A binder to this site on an Actinomycetota sulfurtransferase faced a mixed chemical problem: exposed aliphatic and aromatic side chains lay among acidic and basic ones on a largely helical surface. Covering such a patch takes water away from its charged neighbors, which then need other partners. All structures and binding outcomes below were computed, and none was measured.

Target sequence: MSPQRLHELLGDAPGEGSGAGSGRAADVLVVDIRPEHNRAAEGEIPGSVPVERIVLEWRLDPFGGFRLPGFTAATRVVVVCNEGYASSLAARDLRELGLPLATDLAGGFRGYAAAGLPVRQGPTDAVR

Starting minibinder, 66 residues: SADRAYFLLFLFYYYAGDPEEALRVARDYSIANPDRLMGRILGSHYVDLLEHIGRYDEAAAFIEAN

A model of the two together, with the target as the first chain:
Amino acid sequence: MSPQRLHELLGDAPGEGSGAGSGRAADVLVVDIRPEHNRAAEGEIPGSVPVERIVLEWRLDPFGGFRLPGFTAATRVVVVCNEGYASSLAARDLRELGLPLATDLAGGFRGYAAAGLPVRQGPTDAVR
Amino acid sequence: SADRAYFLLFLFYYYAGDPEEALRVARDYSIANPDRLMGRILGSHYVDLLEHIGRYDEAAAFIEAN
């Protein structure tokens, strides 16, 4: 997923969603798997949820008893690493786990920040 | 399921500060279950934990063998 597309999904689109009048907001969950020190030094995507890498597949298992609240198997999960490589592999595993819309952020957090898109100060406490 | 029970056991040892038991659980499950998604996931976590604690030769050997 491109930085620009993610920004559109996280913000209010100009006008409404589809012309069919569905009125649905994007069902998107941005999961940041970067270490705390990177989030502290470089910032975070506003609205993102930091998750420790080692629990990712535990807390994002749509059929697991320890899954995070606020997502379903239909949620568009966007995995964010520093530069996009590790997140592409994690997104593949999440798709096989039962999240068919799981994807990564192209170029990672650094690509998003380099595009001049909004960044918040971190670190936000990570899910463990 | 048995897959999820082993992942929980791995996380238990990791957060209990017993990396040797965490490594053993992840390695043993990954080798016994090479064709299962959770076997691949725990195999990845085995490698990542080894690298985190500086055991790079063991991580490389596991990758080559699996």

The binder met the target through helices 1 and 3. Each design was made from the current lead, the best sequence up to that point, and compared with it. All edits refer to binder residues.

## Design 1: p.Arg4Val

In helix 1, binder Arg4 lay against target Trp58 and formed a salt bridge with Asp61. With p.Arg4Val, predicted affinity fell sharply. Val4 had no stable contact, and the binder shifted, losing helix 1 contacts with target Val55, Glu57 and Trp58 while helix 3 gained others with Arg53, Ala86 and Asp93. Arginine probably helped hold helix 1 in place.

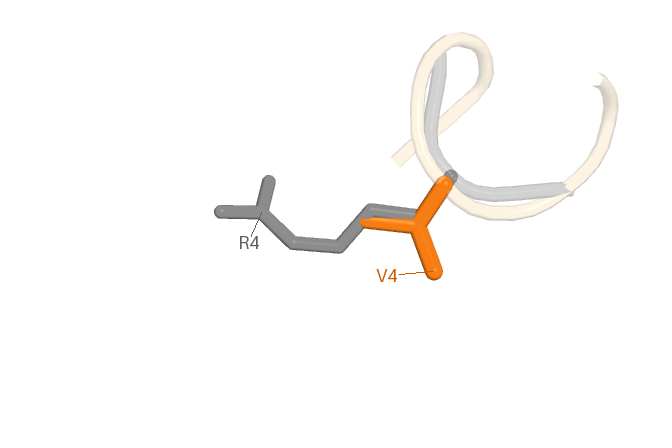
The p.Arg4Val site, with the old binder laid onto the new pose (old side chain gray, new orange; target residues, blue elsewhere, were too distant to draw). Throughout, dashed lines are the polar contacts of just the one model drawn; the text follows the consensus of the predictions, so the two can differ.

## Design 2: p.Phe7Ile

Binder Phe7, in helix 1, rested on target Glu57 and Trp58. After p.Phe7Ile, the binder was predicted to bind much more loosely. Ile7 reached only Trp58, and binder His45 left target Arg53 and Glu57 for a hydrogen bond to the Ile54 backbone. A branched side chain apparently could not span the surface that the ring had covered.

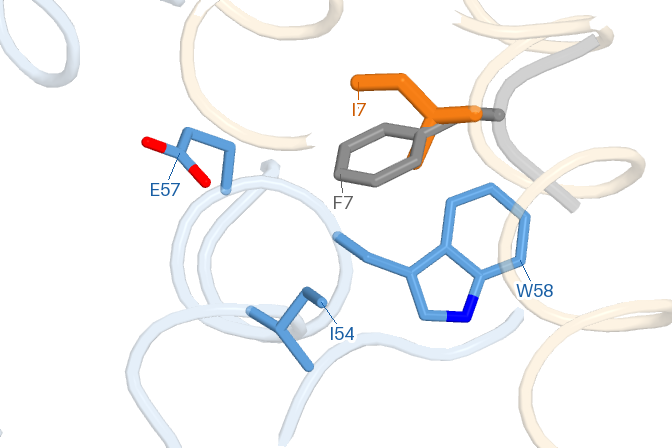
The p.Phe7Ile edit beside target Ile54, Glu57 and Trp58.

## Design 3: p.Gly17Glu and p.His52Asn

Neither binder Gly17, in a loop, nor binder His52, in helix 3, touched the target consistently. Swapped into the current lead, p.Gly17Glu and p.His52Asn left predicted binding about the same. Both new residues also lacked stable contacts, which probably explained the tolerance.

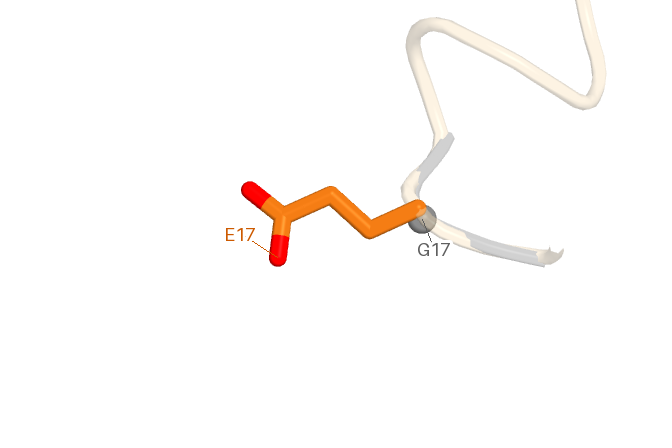
The p.Gly17Glu site, with no target residue near enough to draw.

## Design 4: p.Leu11Ser

Binder Leu11, in helix 1, nestled among target Ile54, Val55 and Trp58. The complex bearing p.Leu11Ser was predicted to be far looser than that of the current lead. The binder could no longer be placed reliably. Serine was presumably too small and polar to cover this hydrophobic patch.

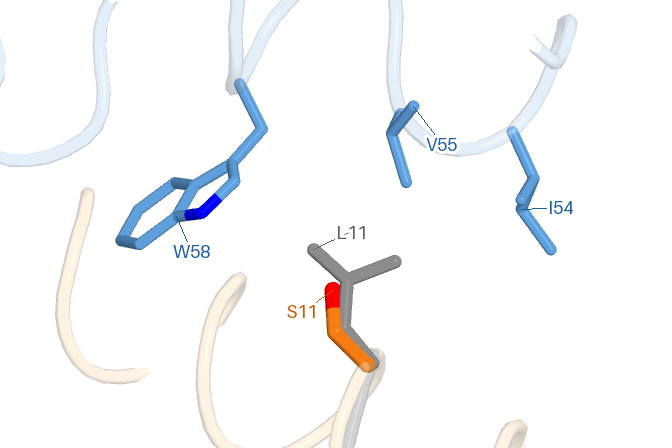
The p.Leu11Ser variant laid onto the earlier pose, with target Ile54, Val55 and Trp58.

## Design 5: p.Leu11Glu and p.Leu49Ala

The same Leu11 became glutamate, while binder Leu49, in helix 3 and then without a stable contact, became alanine. The computed verdict was strongly detrimental, and no dependable pose emerged. Burying a carboxylate against the hydrophobic patch was a plausible cause, although the two edits were not separated.

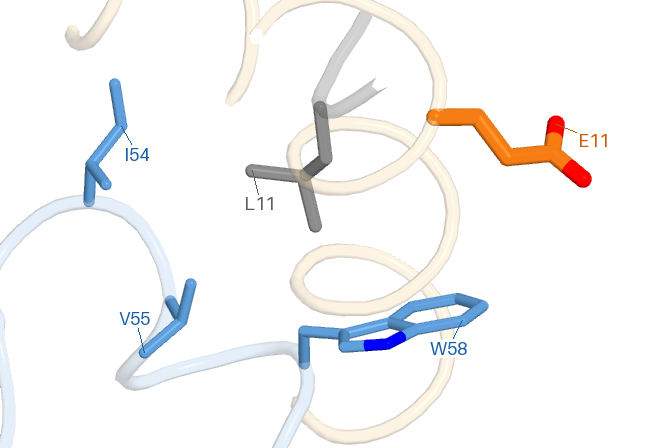
The p.Leu11Glu edit overlaid on the earlier pose, with target Ile54, Val55 and Trp58.

## Design 6: p.Leu37Ile and p.Arg40Gln

In helix 3, binder Leu37 touched target Glu96 and Leu97, while binder Arg40 formed salt bridges with target Asp93 and Glu96, close to the like-charged Arg92. With p.Leu37Ile and p.Arg40Gln, affinity was expected to stay roughly level. Ile37 met Asp93 and Glu96, and Gln40 only grazed Glu96. Relief of the repulsion from Arg92 may have offset the lost salt bridges.

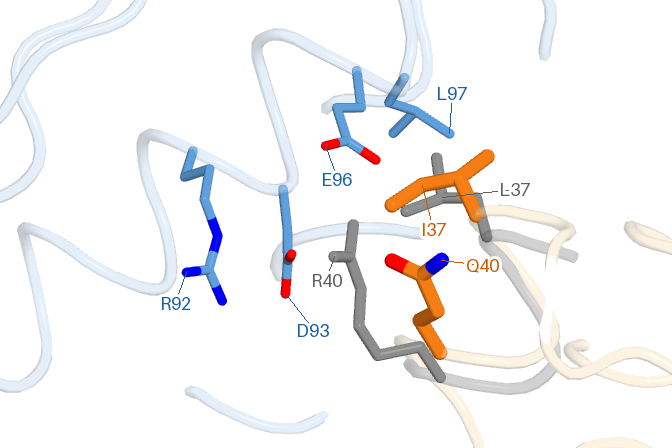
The p.Leu37Ile and p.Arg40Gln edits facing target Arg92, Asp93, Glu96 and Leu97.

## Design 7: p.Phe7Tyr

This edit added a hydroxyl to binder Phe7, the ring lying on target Glu57 and Trp58. After p.Phe7Tyr, the binder was predicted to bind more tightly, and it replaced the starting sequence as the current lead. Tyr7 kept the packing and added hydrogen bonds to target Glu57 and the backbone of Ile54 and Trp58. The hydroxyl probably satisfied polar groups that phenylalanine could only cover.

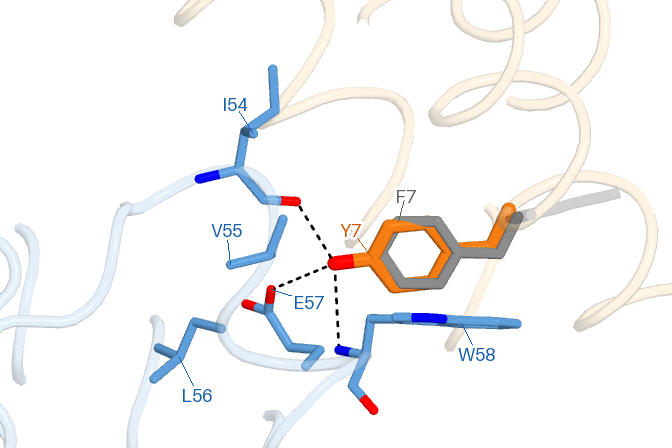
The p.Phe7Tyr edit with target residues Ile54 through Trp58.

## Design 8: p.Ile41Tyr and p.Asp48Thr

In helix 3 of the current lead, Ile41 contacted target Glu57 and Asp93, and binder Asp48 formed a salt bridge with target Arg53. The complex bearing p.Ile41Tyr and p.Asp48Thr was expected to be much looser. Its geometry was uncertain, so crowding by the ring and loss of the charge pair both remained possible causes.

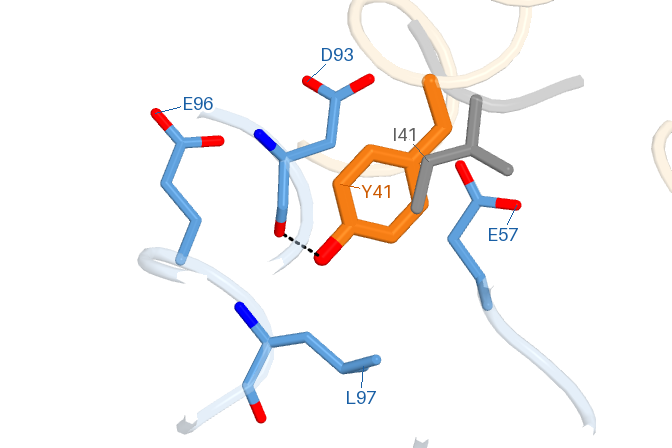
The p.Ile41Tyr edit with target Glu57, Asp93, Glu96 and Leu97.

## Design 9: p.Tyr15Phe

Binder Tyr15, in helix 1, leaned on target Val55 and Arg128. Introduced into the current lead, p.Tyr15Phe did not appreciably alter modelled binding. Phe15 kept both contacts, suggesting that the hydroxyl contributed little in this background.

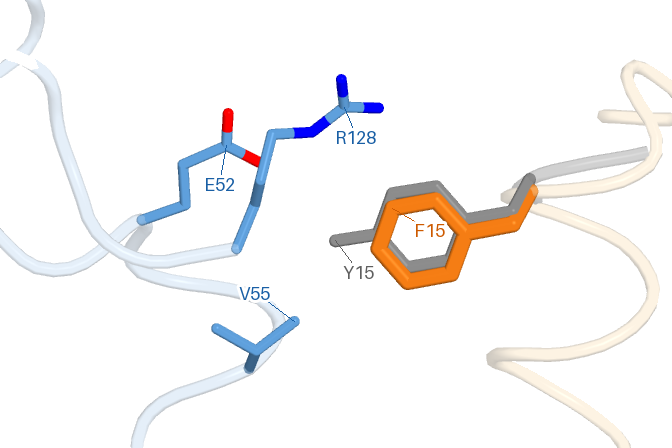
The p.Tyr15Phe edit near target Glu52, Val55 and Arg128.

## Design 10: p.Ile31Arg and p.His52Asp

Binder Ile31, in helix 2, and binder His52, in helix 3, had no persistent target contacts. The computed verdict on p.Ile31Arg with p.His52Asp was beneficial, and both were carried forward. Neither new residue engaged the target steadily, so contacts did not explain the gain. Longer-range attraction between binder Asp52 and target Arg53 was conceivable, but neither edit was tested alone.

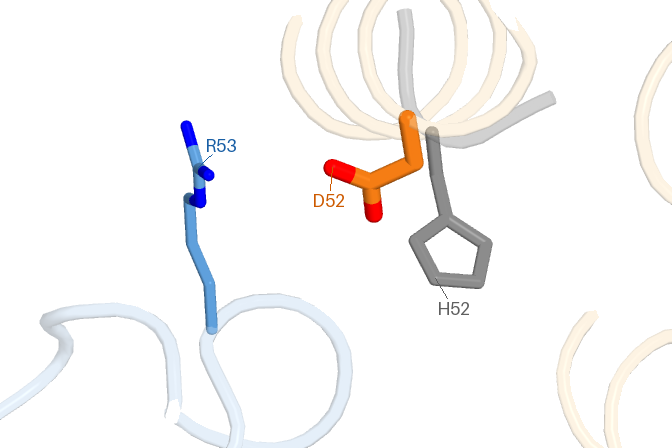
The p.His52Asp edit with target Arg53.

## Design 11: p.Tyr15Leu

In the current lead, Tyr15 hydrogen-bonded to target Glu52 and touched Val55 and Arg128. With p.Tyr15Leu, predicted affinity increased, and the edit was kept. Leu15 packed against target Trp58 instead, as binder Leu8 lost that contact. Binder Tyr14 gained packing and a hydrogen bond with target Glu52, and binder Arg4 bonded to the target Leu97 backbone. The benefit may have come from both leucine's fit and these rearrangements.

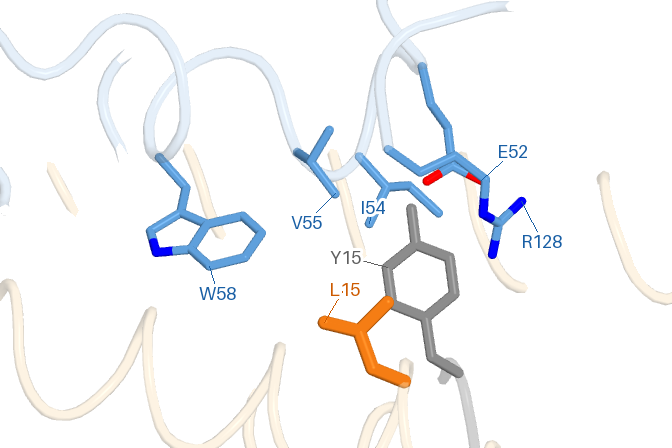
The p.Tyr15Leu edit among target Glu52, Ile54, Val55, Trp58 and Arg128.

## Design 12: p.His45Asn

Binder His45, in helix 3, lay on target Ile54 and hydrogen-bonded to its backbone and to Glu57. After p.His45Asn, the binder was expected to bind more loosely. Asn45 only brushed target Arg53, Ile54 and Glu57, and binder Tyr7 lost its hydrogen bonds to the latter two. The shorter amide seemed unable to support a polar network shared by both helices.

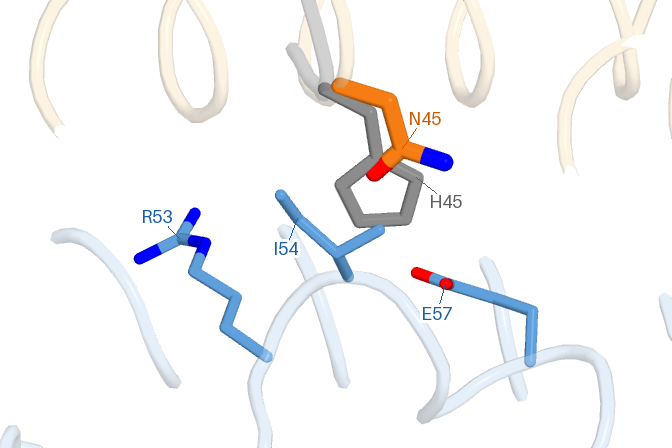
The p.His45Asn edit beside target Arg53, Ile54 and Glu57.

## Design 13: p.Leu37Phe

Binder Leu37 now sat against target Asp93, Glu96 and Leu97. Swapped into the current lead, p.Leu37Phe severely impaired predicted binding. Phe37 touched the same residues and binder Leu8 regained target Trp58, so the contacts offered no clear explanation. Since isoleucine had been tolerated alongside p.Arg40Gln, the ring may have been too bulky.

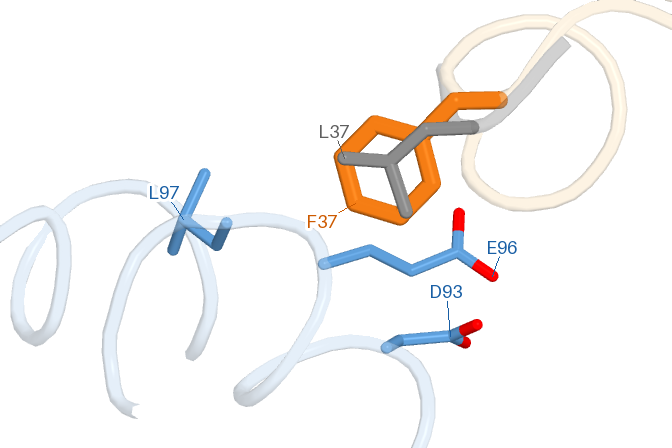
The p.Leu37Phe edit facing target Asp93, Glu96 and Leu97.

## Design 14: p.Tyr14Asn

Binder Tyr14, in helix 1, covered target Glu52 and Ile54 and hydrogen-bonded to the former. The complex bearing p.Tyr14Asn was predicted to be far looser than that of the current lead. Asn14 retained only Ile54. Binder Leu8 replaced Leu15 on target Trp58, and binder His45 lost its bond to the target backbone. Asparagine probably lacked the reach to serve both partners.

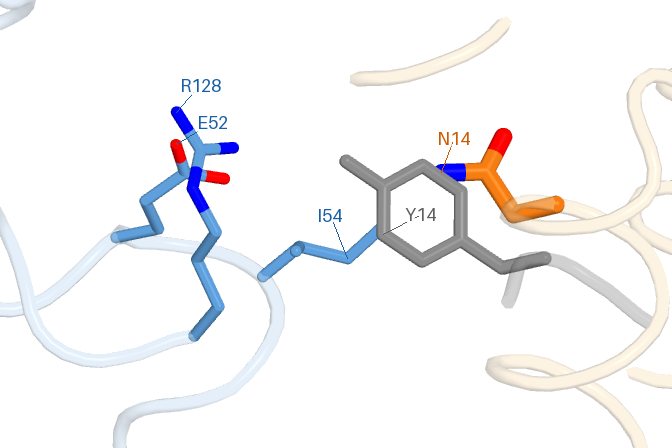
The p.Tyr14Asn edit near target Glu52, Ile54 and Arg128.

## Design 15: p.Leu11Arg

Binder Leu11 still contacted target Ile54, Val55 and Trp58. The computed verdict on p.Leu11Arg was strongly detrimental. Arg11 kept only Trp58, while binder Tyr14 and Leu15 lost their packing against target Glu52 and Trp58, respectively. Together with the serine and glutamate variants, this suggested that the patch required a nonpolar partner.

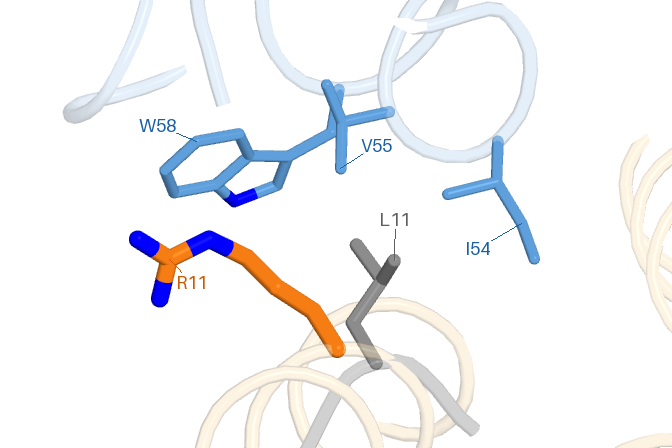
The p.Leu11Arg edit with target Ile54, Val55 and Trp58.

## Design 16: p.Arg4Glu

Binder Arg4 paired with target Asp61 and hydrogen-bonded to the Leu97 backbone. With p.Arg4Glu, expected affinity dropped steeply. Glu4 lost both interactions and put a negative charge near Asp61, and binder Tyr7 lost its bond to the target Glu57 backbone. Because neutral valine had also fared badly, the missing arginine probably mattered beyond any repulsion.

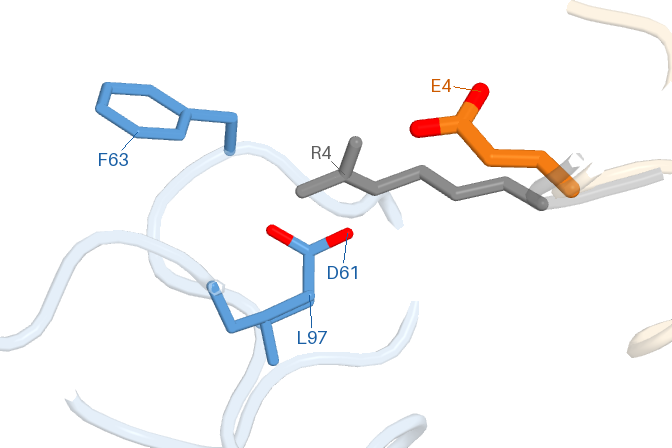
The p.Arg4Glu edit near target Asp61, Phe63 and Leu97.

## The resulting binder

The overall best was design 11, carrying p.Phe7Tyr, p.Tyr15Leu, p.Ile31Arg and p.His52Asp. It had a confidently modelled interface and was predicted to bind far better than the starting minibinder.

Final sequence: SADRAYYLLFLFYYLAGDPEEALRVARDYSRANPDRLMGRILGSHYVDLLEDIGRYDEAAAFIEAN

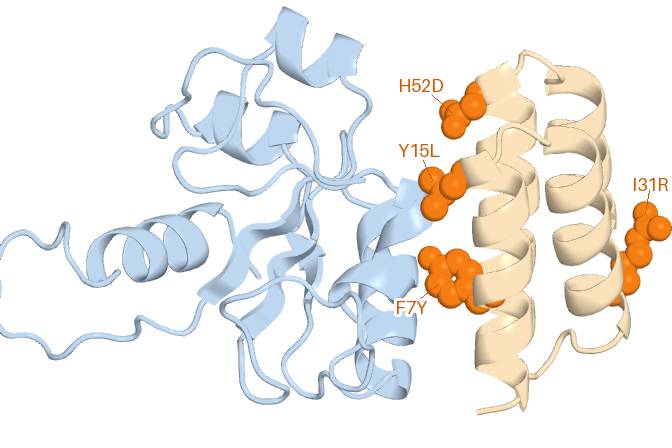
The whole final complex, with the target pale blue, the binder pale orange and side chains that differ from the start as orange spheres.

The predictions favored a nonpolar center over target Ile54, Val55 and Trp58, supplied by binder Leu11 and Leu15 and flanked by Phe10 and Leu49. Around it, they favored rings that both packed and hydrogen-bonded: binder Tyr7 and His45 toward target Glu57 and the nearby backbone, and binder Tyr14 toward target Glu52. Arginine was preferred at binder position 4, opposite target Asp61, and an aliphatic residue at position 37. Binder Ile41 and Asp48 appeared worth keeping, though they were edited only together, whereas the Arg40 salt bridges seemed dispensable in one paired edit. The predictions argued against polar or charged residues at binder position 11, smaller side chains at 7, 14 and 45, a bulky ring at 37, and loss or reversal of the positive charge at 4.